Fitting an antibody Fv to an HPt domain

The site on this HPt domain-containing protein from Oscillospiraceae poses a mixed chemical problem. It is mostly helical, with alanines, prolines and leucines scattered among glutamines and a few acidic residues, so an antibody has to cover nonpolar surface while satisfying the polar groups it buries.

The target sequence is: MDSDALLAALPQTGVAVSEALNRFMGNQELYLSFLLRLPQAMELPAIRQALQQQQADVFYTKIHNLKGLSGNLSLLPIAQLSQQLLEEYREHGLNHPQRLESILQQIDAAAAPLIQLLKQYGAVFPQGGPL

The starting Fv is: VH: DVQLQESGPSLVKPSQTLSLTCSVTGDSITSGNWSWIRKFPGNRLEYMGYVIGKTFKEYNPSLKSRISITRDTSKNQYYLDLNSVTTEDTATYYCANLLKDYWGQGTLVTVSA VL: DIVLTQSPATLSVTPGNSVSLSCRASQSVGKGLHWYQQKSHESPRLLIKAANIRESGIPSRFSGSGSGTDFTLSINSVETEDFGMYFCQQVYELPFTFGGGTKLEIK

All structures and binding changes here are computed, and none is confirmed by measurement. Numbering is sequential along each chain. Antibody residues carry HC or LC, for heavy or light chain, and unlabelled residues are the target's. Each candidate is made from the template, the best design so far.

The first candidate has HC T to I at position 30 and LC A to M at position 50. The threonine grazes A109, and the alanine lies lightly against D4, A5 and A8. Once both are introduced, the Fv is predicted to become a far weaker binder. No reliable bound structure emerges, so I can only suspect that methionine is too long for the space beside that helix.

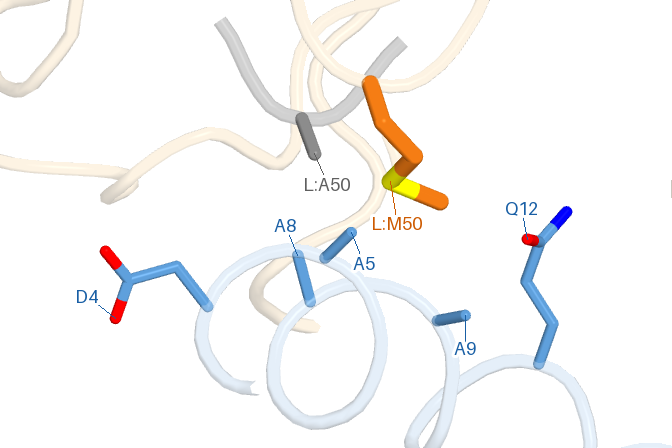
LC A to M at position 50 near D4, A5 and A8, with the old side chain gray, the new one orange and target residues blue. Throughout, dashed lines are the polar contacts of just the one model drawn; a bond that most other predictions lack is treated as absent in the text.

Next come HC Y to M at position 50, where the tyrosine brushes P11 and G14, and LC K to D at position 31, where the lysine forms a salt bridge with D4. The change badly hurts predicted binding. The complex is too uncertain to read, but replacing an ion pair with two facing carboxylates is a likely cost.

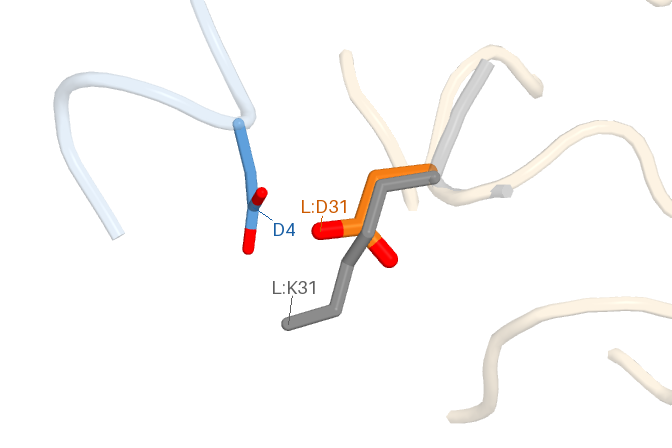
LC K to D at position 31, with D4.

The third candidate has HC K to E at position 54 and HC T to V at position 55. The lysine rests against Q106, while the threonine skims Q80, L81, Q84 and Q106. Computed affinity falls sharply relative to the template, with no dependable placement on the target. Either the charge reversal or the loss of a hydroxyl among glutamines could contribute.

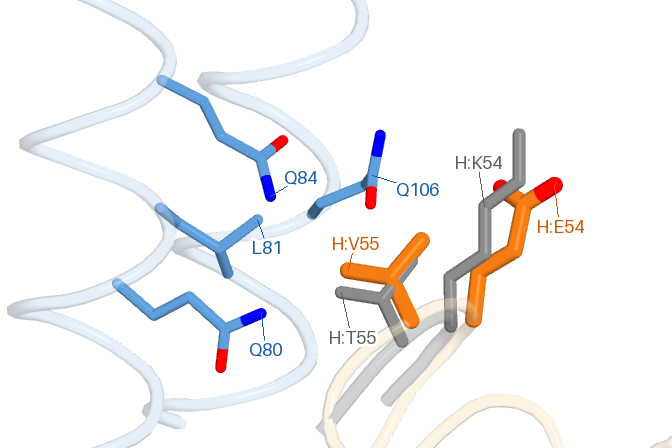
HC K to E at position 54 and T to V at position 55, with Q80, L81, Q84 and Q106.

Now take HC Y to G at position 50, at the edge of P11 and G14, with LC F to W at position 96, whose ring lies on P11 and Q12. This greatly weakens predicted affinity. The new contacts cannot be assigned, but removing one ring and enlarging another plausibly spoils the fit around P11.

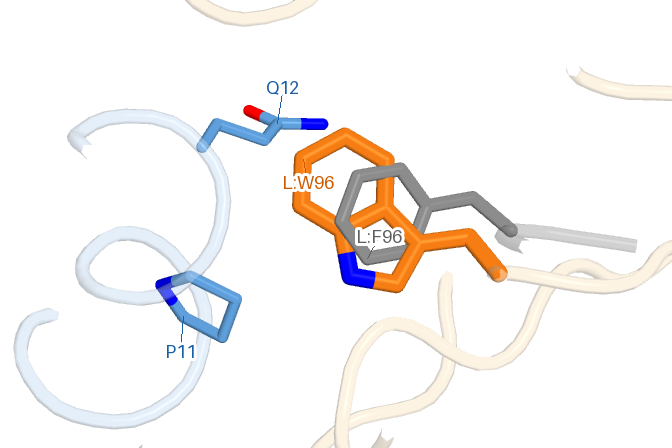
LC F to W at position 96, with P11 and Q12.

HC S to D at position 31 comes with LC E to M at position 93. The serine lightly touches A109, A112 and P113, and the glutamate just reaches S18. With these mutations, the modelled Fv holds the target less firmly. The aspartate packs against A112, and the methionine only grazes S18. A carboxylate on nonpolar surface probably sheds water without gaining a partner.

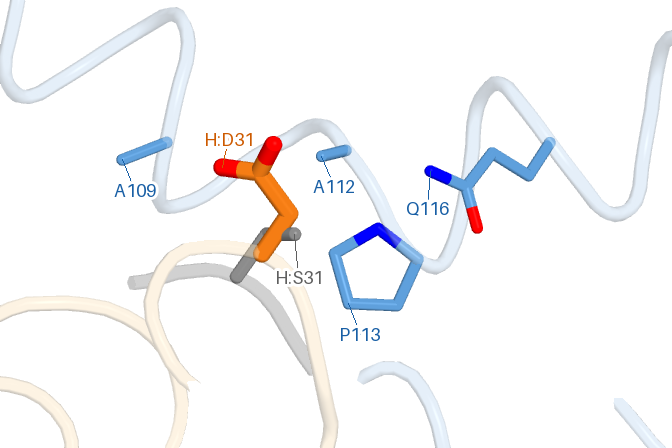
HC S to D at position 31, with A109, A112 and P113.

The sixth candidate has HC G to D at position 32, close to P113, and LC Y to G at position 92, where the ring covers S18. Swap these in and the prediction is a much weaker binder, without a trustworthy bound model. Lost aromatic packing and a charge crowded against proline are both possible causes.

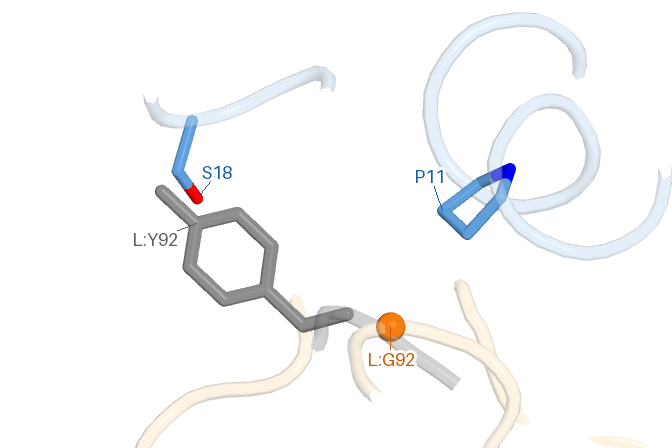
LC Y to G at position 92, with P11 and S18.

HC G to L at position 32 is paired with LC H to Y at position 34. The original residues make marginal contact with P113 and Q12, respectively. Once mutated, the Fv becomes a far weaker binder in the calculation. Its placement is unresolved, though both side chains grow and may simply lack room.

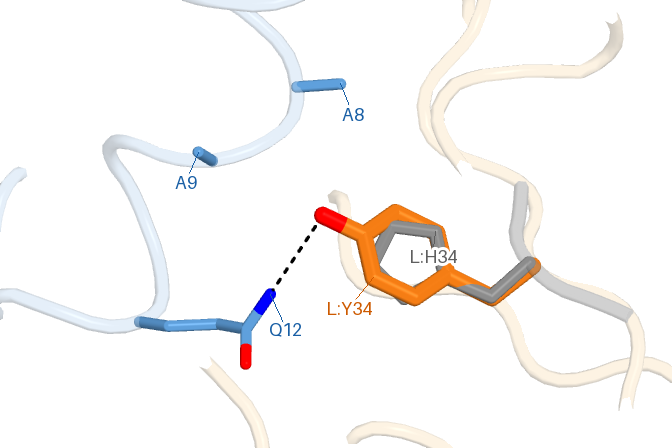
LC H to Y at position 34, with A8, A9 and Q12.

Next are HC I to Y at position 52, where isoleucine packs against T13 and A110, and HC E to R at position 58, where glutamate brushes L76. The change helps predicted binding, and both mutations enter the template. The tyrosine keeps that packing, adds P77 and hydrogen-bonds to the backbone of T13 and A110, while the arginine only skims L76. I suspect the tyrosine matters more, since it serves nonpolar and polar groups at once, but neither mutation is tested alone.

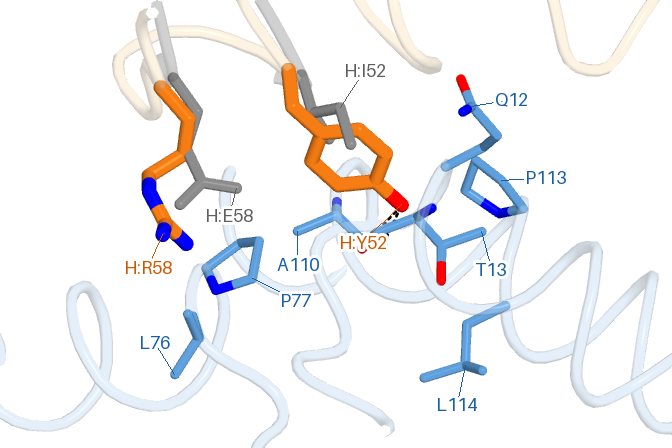
HC I to Y at position 52 and E to R at position 58, with T13, L76, P77 and A110.

The ninth candidate has HC N to H at position 33 and LC Y to L at position 92. The asparagine lies against Q12 and hydrogen-bonds to its backbone, and the tyrosine sits on S18. Predicted affinity drops far below the template's, leaving no clear bound arrangement. Histidine may miss the hydrogen-bond geometry, and leucine may substitute poorly for a flat ring.

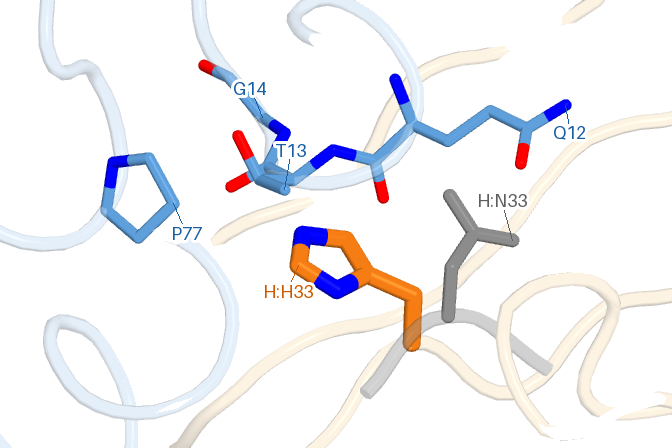
HC N to H at position 33, with Q12, T13 and G14.

LC A to Q at position 50 comes alone, at an alanine that now packs against A5. It severely weakens computed affinity. There is no reliable complex to inspect, but together with the earlier methionine, this suggests room for only a small side chain.

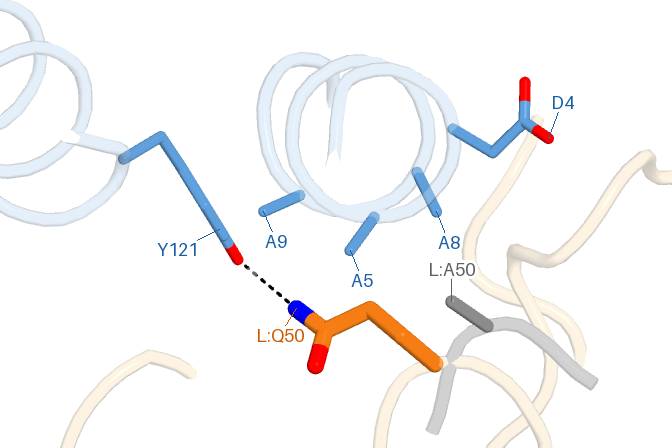
LC A to Q at position 50, with D4, A5, A8 and A9.

HC S to D at position 31 returns alongside HC T to V at position 55. In this template the serine hydrogen-bonds to the A109 backbone, and the threonine grazes Q80, L81 and Q106. With the pair, the Fv is expected to hold the target less firmly. The aspartate rests on P113 without that hydrogen bond, and the valine contacts remain faint. Aspartate again seems ill suited to this patch, although valine may share the blame.

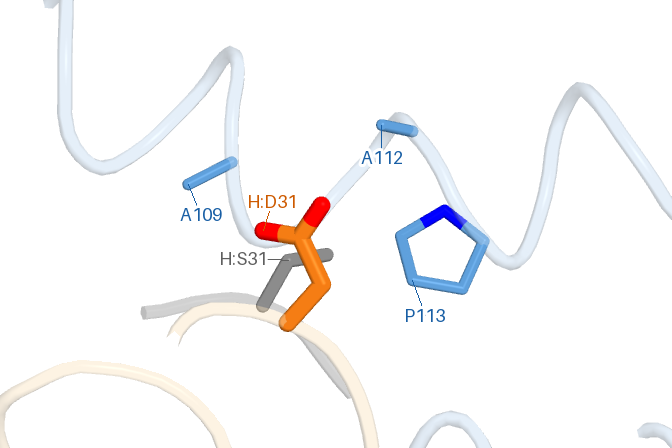
HC S to D at position 31, with A109, A112 and P113.

Then come HC L to G at position 99, which packs against A9 and Q12, and LC E to A at position 93, which hydrogen-bonds to S18. Swap them in and predicted binding ends up about like the template's, so neither is kept. Both sites retain only glancing contact, HC Y52 loses its bond to T13, and LC V91 leaves A8. Meanwhile HC R58 gains a salt bridge with E19 and packing against L76, which may compensate.

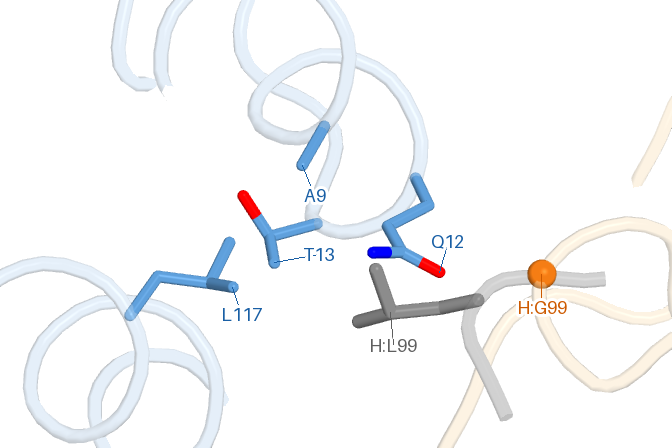
HC L to G at position 99, with A9, Q12 and T13.

The next candidate has HC K to L at position 54, against Q106, and LC G to R at position 30, which has no persistent target contact. Once these are introduced, the Fv is predicted to bind more tightly, and both are carried forward. The leucine stays on Q106, while the arginine lies along L21 and hydrogen-bonds to Q28. LC Y92 adds V17, although HC Y52 loses its bond to T13. The arginine's reach is a plausible explanation, but the leucine's share cannot be separated.

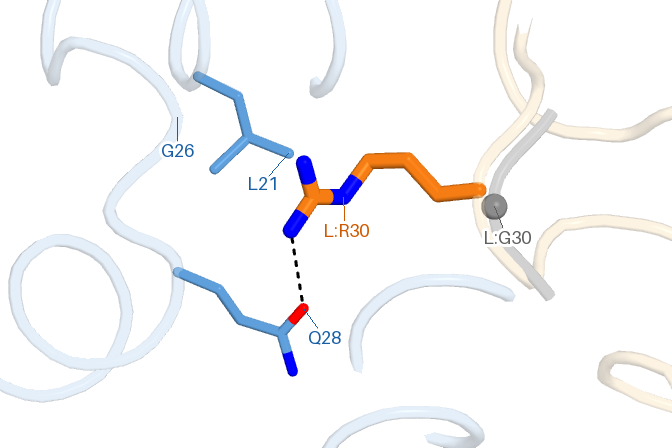
LC G to R at position 30, with L21, G26 and Q28.

HC Y to W at position 50, bordering P11 and G14, is combined with LC R to I at position 30, the contact to L21 and Q28. The change is roughly neutral for computed binding, and the template stands. Tryptophan packs against Q12 and G14, and isoleucine against L7 and A8. HC S31 and HC Y52 regain backbone bonds to A109 and T13, LC V91 shifts from A8 to Q12, and LC I53 loses A5. Gains and losses apparently balance.

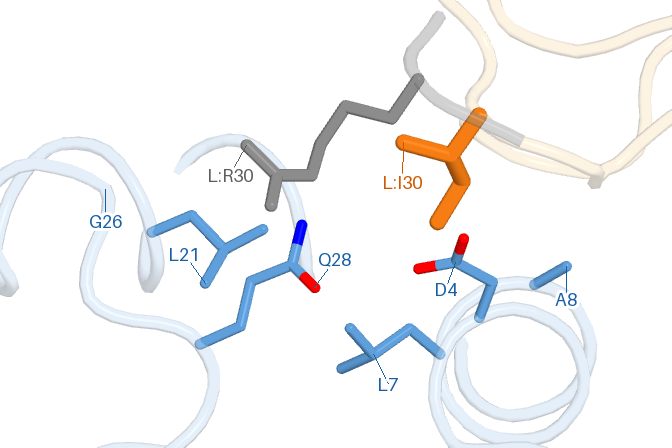
LC R to I at position 30, with L7, A8, L21 and Q28.

LC G to V at position 32 replaces a glycine that scarcely reaches A8. Predicted affinity increases relative to the template, and the mutation is kept. Valine packs against L7 and A8, while LC V91 moves from A8 to P11. This gain belongs to a single mutation, probably because a compact hydrophobe fills space over the nonpolar helix face.

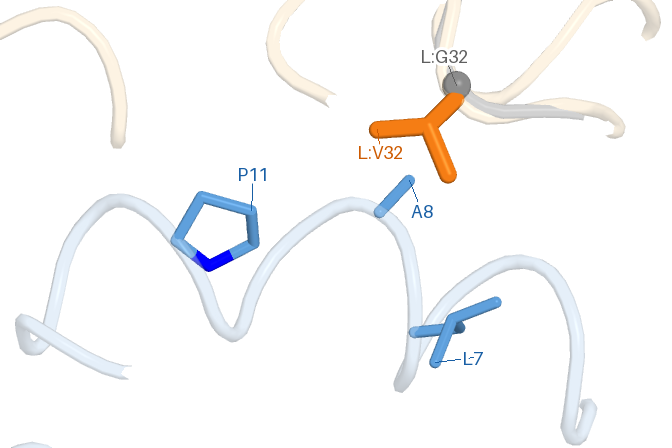
LC G to V at position 32, with L7, A8 and P11.

LC V to T at position 91 alters the valine now resting on P11. It leaves modelled affinity about as it is, and valine stays. Threonine only brushes A8, P11 and Q12, so its similar shape may be enough despite looser packing.

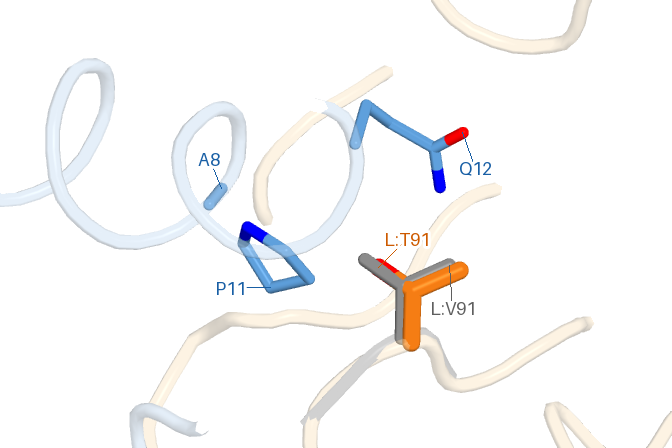
LC V to T at position 91, with A8, P11 and Q12.

Another candidate has LC K to Y at position 31, the salt-bridge partner of D4, and LC Y to H at position 92, which covers V17 and S18. With these, the Fv is predicted to hold the target far less firmly, and the template is unchanged. No credible complex results, but losing the ion pair, shrinking the ring or both could explain it.

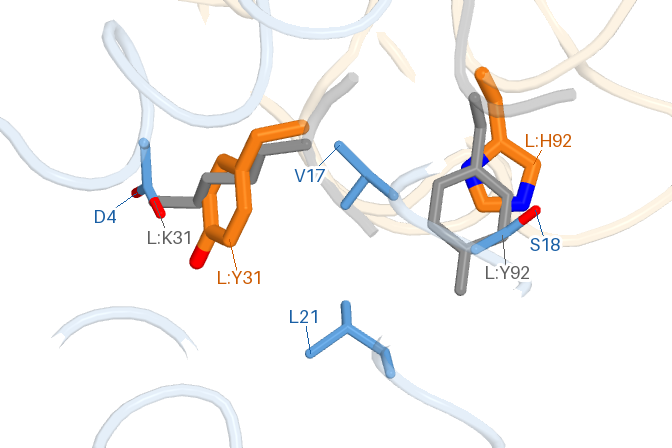
LC K to Y at position 31 and Y to H at position 92, with D4, V17 and S18.

The best design carries HC Y52, HC L54, HC R58, LC R30 and LC V32. Its interface is modelled with confidence, and it is predicted to bind far better than the starting Fv.

Its sequence is: VH: DVQLQESGPSLVKPSQTLSLTCSVTGDSITSGNWSWIRKFPGNRLEYMGYVYGLTFKRYNPSLKSRISITRDTSKNQYYLDLNSVTTEDTATYYCANLLKDYWGQGTLVTVSA VL: DIVLTQSPATLSVTPGNSVSLSCRASQSVRKVLHWYQQKSHESPRLLIKAANIRESGIPSRFSGSGSGTDFTLSINSVETEDFGMYFCQQVYELPFTFGGGTKLEIK

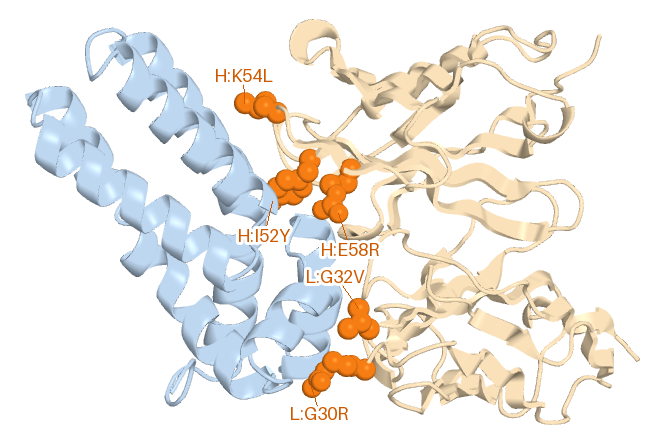
The final complex, with the target pale blue, the Fv pale orange and side chains that differ from the start as orange spheres.

The predictions favor a compact hydrophobe at LC 32, over L7 and A8, and a small residue at LC 50, both supported by single mutations. Paired mutations point to tyrosine at HC 52, combining ring packing with backbone hydrogen bonds at T13 and A110, and to a side chain at LC 30 that reaches the target, whether arginine or isoleucine. HC L54 and HC T55 meet Q106, and HC F56, never varied, covers L76, P77 and Q80.

The predictions also favor keeping LC K31 opposite D4, HC N33 at the Q12 backbone, LC Y92 over V17 and S18, and LC F96 on P11. They disfavor aspartate at HC 31 and added bulk at HC 32 or LC 34, although all these positions change only in pairs. Overall, the modelled target prefers closely fitted nonpolar packing, with charges and hydrogen-bonding groups placed where it offers a partner.